# Editing a minibinder against a Schistosoma Remorin_C domain-containing protein

The target is a Remorin_C domain-containing protein from Schistosoma, possibly just one domain of it. The binder is a helical miniprotein of 88 residues.

Target sequence: MEDNWKGIKEPLTSTCQEVLGLKKHHHKEWISMKTLDKIKERKNKKAAINNSRTRAEKIQAQAEYIEANKQVKKSIRADKKKYMEELATTVEKAAREGNM

Starting binder: SDEVEDLPKLIKRIAKRALASGNKRLVEAVLALFELLFRDVKELFKEDEDDDDDDDEEEEEEERMMKSVYEALEEAIEILEKYLAENS

Predicted structure:
């Protein structure tokens, strides 16, 4: 018959509605549980700085905090990349269904 | 082509095609999608409050790519909104 705007509109609208539904469930849905665990570890390392009794202990605790913070930032960057890849998939699906 | 690297071009193409269709309801749907994506992308930029001064070369490249997506969304939203204002 015809490949009209109705057929194209329906899939694109469906994709938009799916994304809108997912949006209502988050806040920071893109952050993985692995990253949340690393953030907790960073918090513990920071507390250890305040609990250190000697200068040597404090220096070691500060070094561990710095490393933990680097791991948090690395994990966040990986989560952001993964989320951007999911957005790209959504847009590519919309473009394909719009015959683009 | 790489999914994220091509994303700015795809965004602009979808916006241009929606406008060319003359279908106001399609333009509205695309605008709603892009506004949601834009809000998400903005959140990714201002995430970690606990800043250290780590200027990572990999981080700079990723930020440049994310910025081009941000700008493509911003531009697409603008032209879609203009169309709707002119055709309301």
């Amino acid at each position: 018959m015809e490949d009209n705007w109705k057929g194209i509109k329906e899939p694109l609208t469906s994709t938009c509605q799916e994304v809108l539904g997912l949006k209502k469930h988050h806040h920071k849905e893109w952050i993985s549980m692995k990253t949340l665990d690393k953030i907790k570890e960073r918090k513990n390392k920071k507390a250890a700085i305040n609990n250190s009794r000697t200068r040597a202990e404090k220096i070691q605790a500060q070094a561990e905090y710095i490393e933990a913070n680097k791991q948090v930032k690395k994990s966040i960057r990986a989560d952001k990349k993964k989320y951007m890849e999911e957005l790209a998939t959504t847009v590519e699906k919309a473009a394909r269904e719009g015959n683009m | 082509s790489d999914e994220v690297e091509d994303l700015p071009k795809l965004i602009k193409r979808i916006a241009k095609r929606a406008l060319a269709s003359g279908n106001k309801r399609l333009v509205e749907a695309v605008l709603a999608l892009f506004e949601l994506l834009f809000r998400d992308v903005k959140e990714l930029f201002k995430e970690d409050e606990d800043d250290d001064d780590d200027d990572d070369e990999e981080e700079e490249e990723e930020e440049r790519m994310m910025k081009s997506v941000y700008e493509a969304l911003e531009e697409a939203i603008e032209i879609l909104e203009k169309y709707l204002a002119e055709n309301s």

The site is mostly helical. Binder helix 1 lies along the target's C-terminal stretch, from M84 to M100. Helix 2 runs from the target's N-terminal region to its W30, K80 and Y83, while an acidic loop and helix 3 face target R42, R77 and M84.

Nothing here is measured: all structures and outcomes come from computational prediction. Each variant is compared with the parent sequence, the best design up to that point. Residues belong to the binder unless identified as the target's.

## Helices 1 and 2

R17E+L33A changes both helices. R17 rests on target M100, and L33 on target C16 and V19. The variant gives a predicted loss of affinity and is dropped. It has no reliable pose, so its contacts are unknown. Either the charge reversal or the smaller hydrophobic side chain could be responsible.

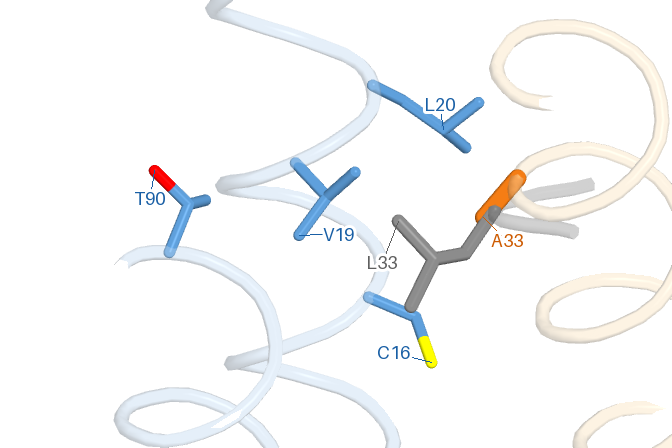
L33A with target C16, V19, L20 and T90; in close-ups the old side chain is gray, the new one orange and target residues blue. These views use one predicted model apiece and draw its polar contacts as dashes; the discussion ignores those that don't recur across predictions.

R25K+V30A edits helix 2, where R25 sits near the like-charged target K9 and V30 touches target L12. The variant is predicted to bind about as strongly as the parent sequence, which stays. K25 reaches target W5 but remains close to target K9, and A30 has no steady partner. Nearby gains and losses of contact may cancel out.

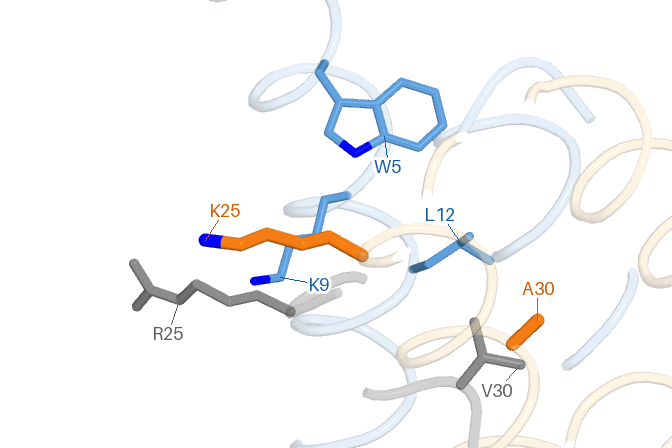
R25K and V30A with target W5, K9 and L12.

V41I adds one carbon to a helix 2 residue that only grazes target L87. If it goes ahead, the parent sequence is predicted to remain the better binder, so V41 is kept. The variant cannot be placed with confidence. There may be little spare room here, although no contacts are available to confirm that.

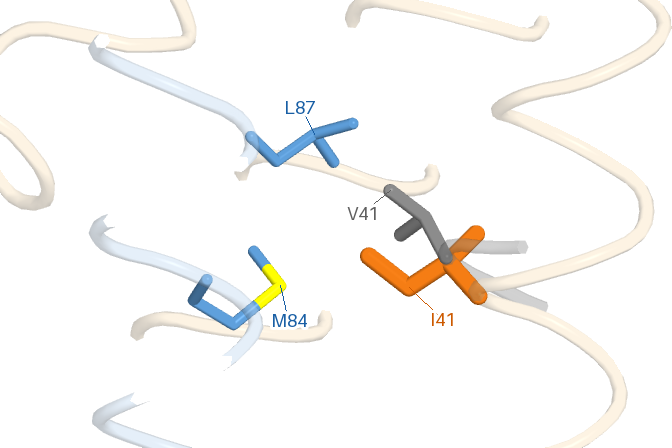
V41I with target M84 and L87.

R13I+I14Y edits helix 1. R13 brushes target M100, and I14 sits against target A95 and M100. With the pair introduced, the predicted verdict for binding is impairment, and it is discarded. The pose becomes uncertain. Tyrosine may be too bulky for this spot, but the loss of the arginine could also matter.

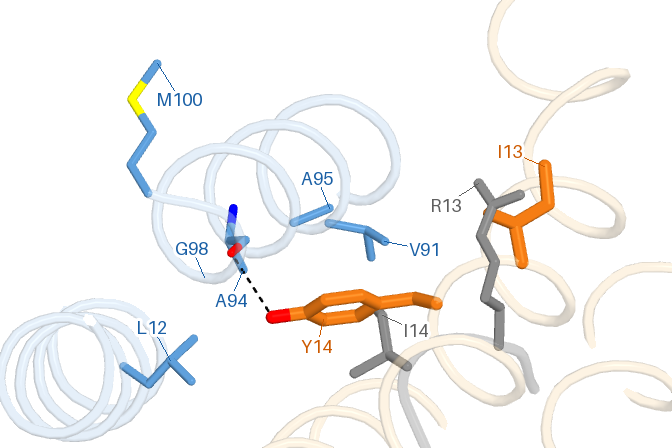
R13I and I14Y with target L12, V91, A94, A95 and M100.

## Along helix 2

L33T+R39A replaces the leucine on target C16 and V19 and an arginine that hardly reaches target K23. Predicted affinity is roughly at parity, and the parent sequence stays. The binder adopts a different pose, with T33 on target L87 and A39 making no steady contact. Leucine at 33 thus looks dispensable, at least when the binder can settle elsewhere.

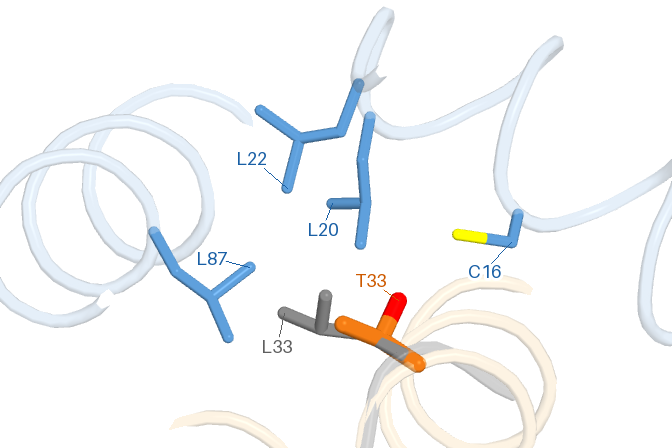
L33T with target C16, L20, L22 and L87, the old binder laid onto the new pose.

R25E+E43S reverses the charge beside target K9 and shortens E43, which has no steady partner. The variant is predicted to bind more strongly, and it becomes the parent sequence. E25 holds no lasting contact, while S43 forms a backbone hydrogen bond with target W30. A32 gains target L20, and I14 loses target M100. Relief of charge repulsion would fit the neutral result with K25, but the new hydrogen bond is an equally plausible cause.

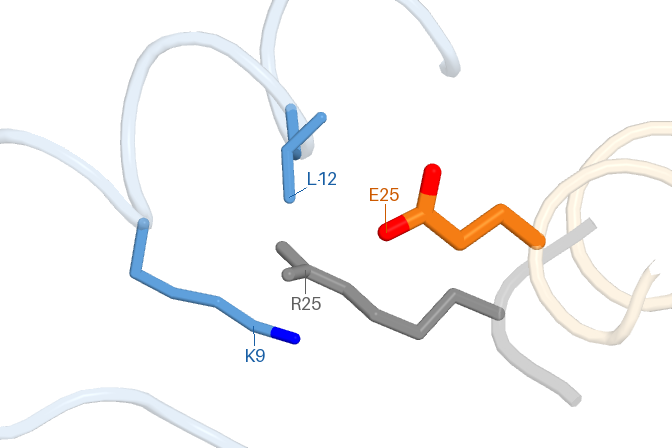
R25E with target K9 and L12.

K24N removes a positive charge from a residue with no regular target contact. If it goes ahead, the parent sequence is expected to be about matched as a binder, so it is not adopted. N24 also finds no partner, which probably explains the indifference. Elsewhere, I14 regains target M100 and A32 leaves target L20.

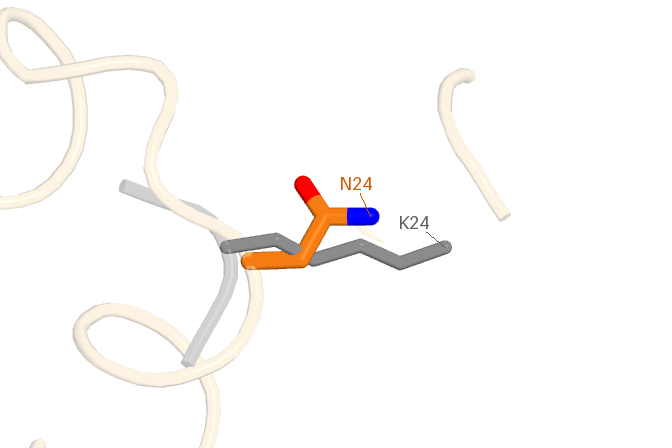
K24N, with no target residue close enough to be drawn.

## The faces around target L87 and R77

L37R+E62R introduces two arginines. L37 in helix 2 lies on target L87, and E62 in helix 3 forms a salt bridge with target R77. The predicted verdict for binding is severe impairment, and the pair is rejected. No trustworthy pose emerges. One edit puts charge on a hydrophobic patch and the other sets arginine against arginine, so either could do the damage.

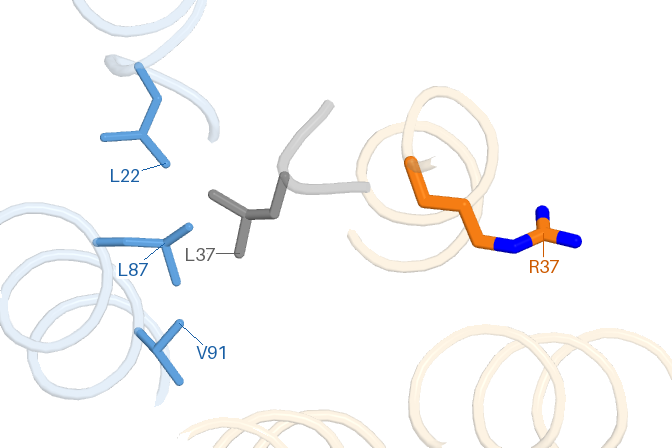
L37R with target L22, L87 and V91, the variant laid onto the earlier pose.

E28R+L33I alters E28, which has no steady contact, and L33, now only skimming target V19 and L20. The variant shows a predicted affinity loss and is set aside. R28 finds no partner, while I33 meets target V19, L22 and K23. The contact of A32 with target L20 and the hydrogen bond from S43 to target W30 both disappear. Those losses, or added positive charge near a lysine-rich target, may outweigh the new packing.

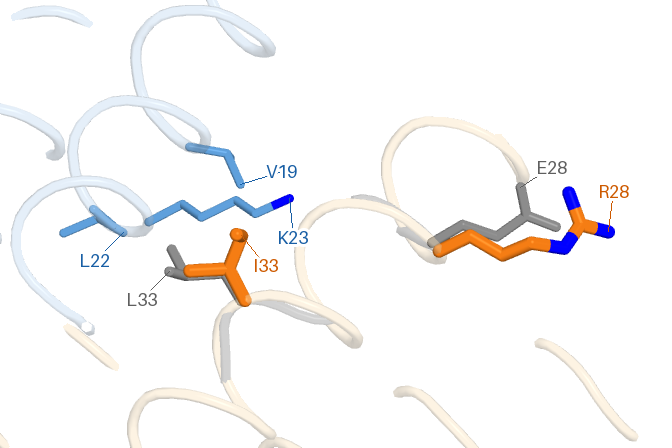
E28R and L33I with target V19, L22 and K23.

## The target W30 patch and the acidic loop

L44M+D54N edits the end of helix 2 and the loop. L44 nestles among target W30, Y83 and M84, with a backbone hydrogen bond to target K80, while D54 grazes target K73. The variant is expected to bind about as strongly, and the parent sequence stays. M44 keeps these partners and also packs against target K80, suggesting that a flexible hydrophobic chain can stand in for leucine. N54 has no steady contact. E47 reaches target W30 as S43 loses its bond there.

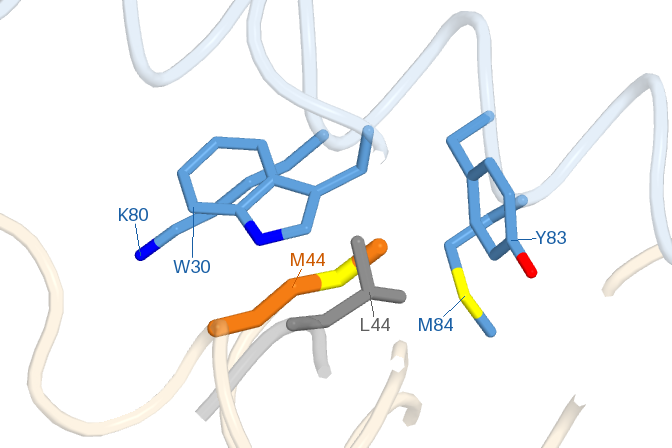
L44M with target W30, K80, Y83 and M84.

D51E lengthens a loop residue lying against target K73. If it goes ahead, the parent sequence is predicted to be roughly equalled, so D51 remains. E51 makes only glancing contact with target K46, Y65 and N69. The charge is preserved, and the loop may be flexible enough that its exact partner matters little.

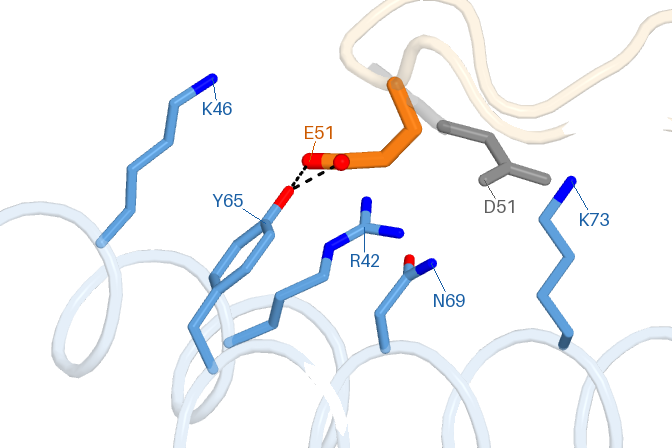
D51E with target R42, K46, Y65, N69 and K73.

L26H+E58I changes L26 in helix 2, currently without a steady partner, and E58 in helix 3, salt-bridged to target R77. The expected verdict for binding is little change, and neither edit is kept. H26 brushes target L12 and T13, and I58 has no lasting contact. D56 also loses its bridge to target R77, but E59 forms one. Neighbouring acids seem able to cover for each other.

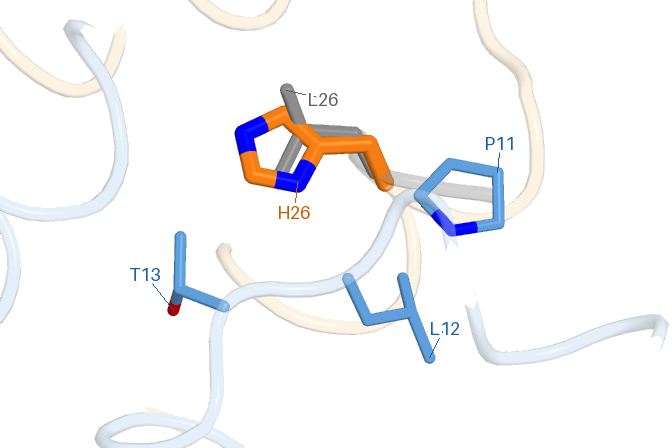
L26H with target P11, L12 and T13, the old binder laid onto the new pose.

E28K+L44I reverses the charge of the unpartnered E28 and changes the leucine on target W30, Y83 and M84. Predicted affinity falls, and the parent sequence stands. K28 makes no steady contact. I44 touches target W30, K80 and Y83 but loses target M84 and the backbone bond to target K80. S43 loses target W30, and D48 loses target R42 and I76. Branching close to the backbone may fit poorly here, though a positive residue at 28 also accompanied the earlier loss with L33I.

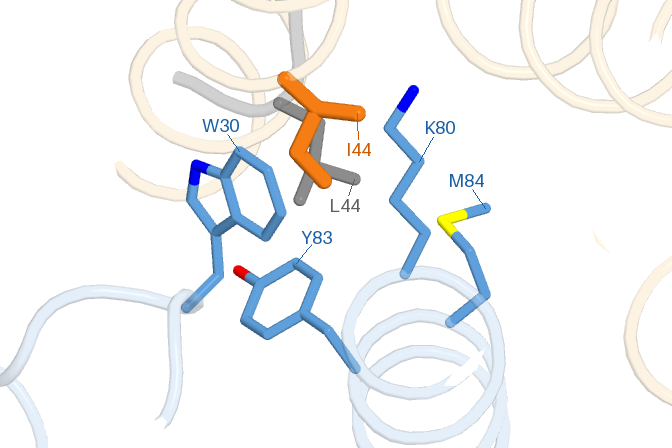
L44I with target W30, K80, Y83 and M84.

## Helix 2 beside target Y83

D40K reverses the charge of a residue that lies against target Y83 and hydrogen-bonds to it. The variant is predicted to bind more strongly and becomes the parent sequence. K40 gives up the hydrogen bond but forms a salt bridge with target E29 and packs against target Y83 and L87. Lysine likely suits this spot because its long hydrocarbon stem covers nonpolar surface while its tip reaches the acid. The pose shifts: R13 and I14 engage target M100 and L37 meets target V91, while L7, A32 and L36 each lose a contact.

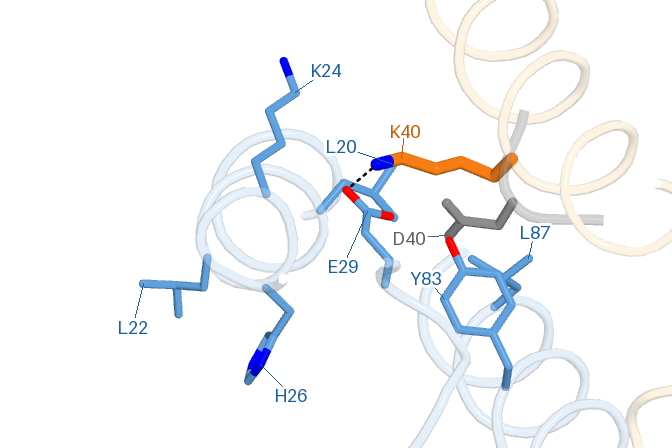
D40K with target L20, L22, E29, Y83 and L87.

L44D puts an acid in place of the leucine held among target W30, K80, Y83 and M84. If it goes ahead, the parent sequence is predicted to be by far the better binder, so L44 stays. The variant has no dependable pose. Burying a short, charged side chain among nonpolar groups is probably costly, consistent with methionine being tolerated here.

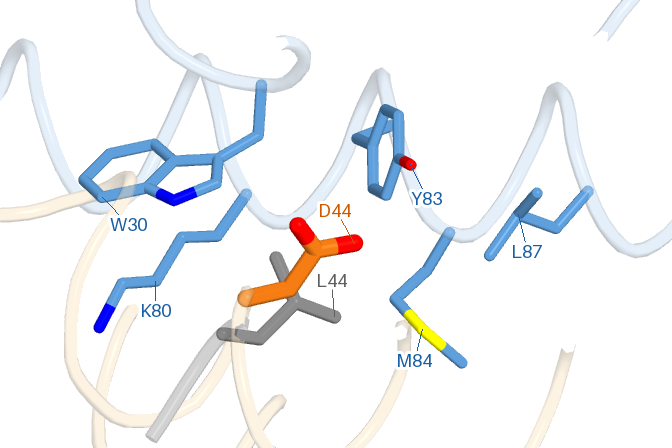
L44D with target W30, K80, Y83, M84 and L87, the variant laid onto the earlier pose.

L26E+L36G replaces two helix 2 leucines, neither now in steady contact with the target. The predicted verdict for binding is impairment, and both edits are dropped. The new residues also lack partners, but the pose shifts. R13, I14 and R17 lose target M100, and R17 bonds to the backbone of target A95 instead. Glycine may loosen the helix, or the leucines may support the binder's own fold.

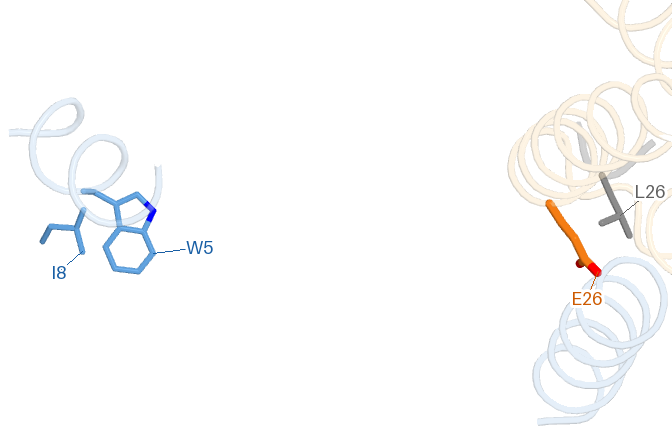
L26E with target W5 and I8.

## Helices 1 and 3

E3M+E62Q removes two negative charges. E3 hydrogen-bonds to target T89 but sits against the like-charged target E92, and E62 lies on target R77, now without a salt bridge. The variant gives a predicted affinity gain and becomes the parent sequence. M3 packs against target E92, presumably without the repulsion. Q62 hydrogen-bonds to the backbone of target R77, as its amide can and a carboxylate cannot at a carbonyl, and it touches target R77 and K80. The two contributions cannot be separated.

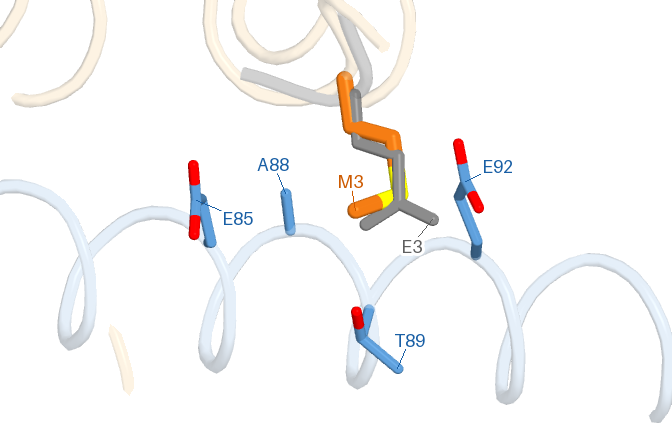
E3M with target E85, A88, T89 and E92.

## What the target wants

The best design overall carries E3M+R25E+D40K+E43S+E62Q. Its modelled interface is confident, and it is predicted to bind far better than the starting binder.

Final binder: SDMVEDLPKLIKRIAKRALASGNKELVEAVLALFELLFRKVKSLFKEDEDDDDDDDEEEEEQERMMKSVYEALEEAIEILEKYLAENS

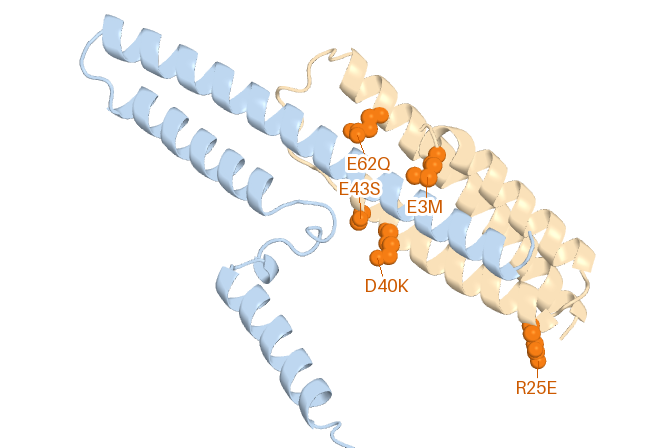
The final complex, with the target pale blue, the binder pale orange and side chains that differ from the start as orange spheres.

The predictions favor a hydrophobic helix 1 face, with M3, V4, L7, L10 and I14 running along target M84 to M100, and R13 and R17 hydrogen-bonding to the backbone of target M100. On helix 2, they favor lysine at 40 to reach target E29 across target Y83 and L87, and leucine or methionine at 44 in the target W30 patch. Serine at 43 adds a backbone bond there. Target R77 is met by the acids D56 and E58 and the neutral amide Q62, while M66 and V69 cover target M84.

The clearest things to avoid are an acid at 44 and isoleucine at 41. Evidence from paired edits also argues, less firmly, against arginine at 37 or 62, tyrosine at 14, glycine at 36, positive charge at 28, and like charges facing target K9 or E92. Positions 24 and 51 tolerate the mild changes tried, with little predicted effect on binding.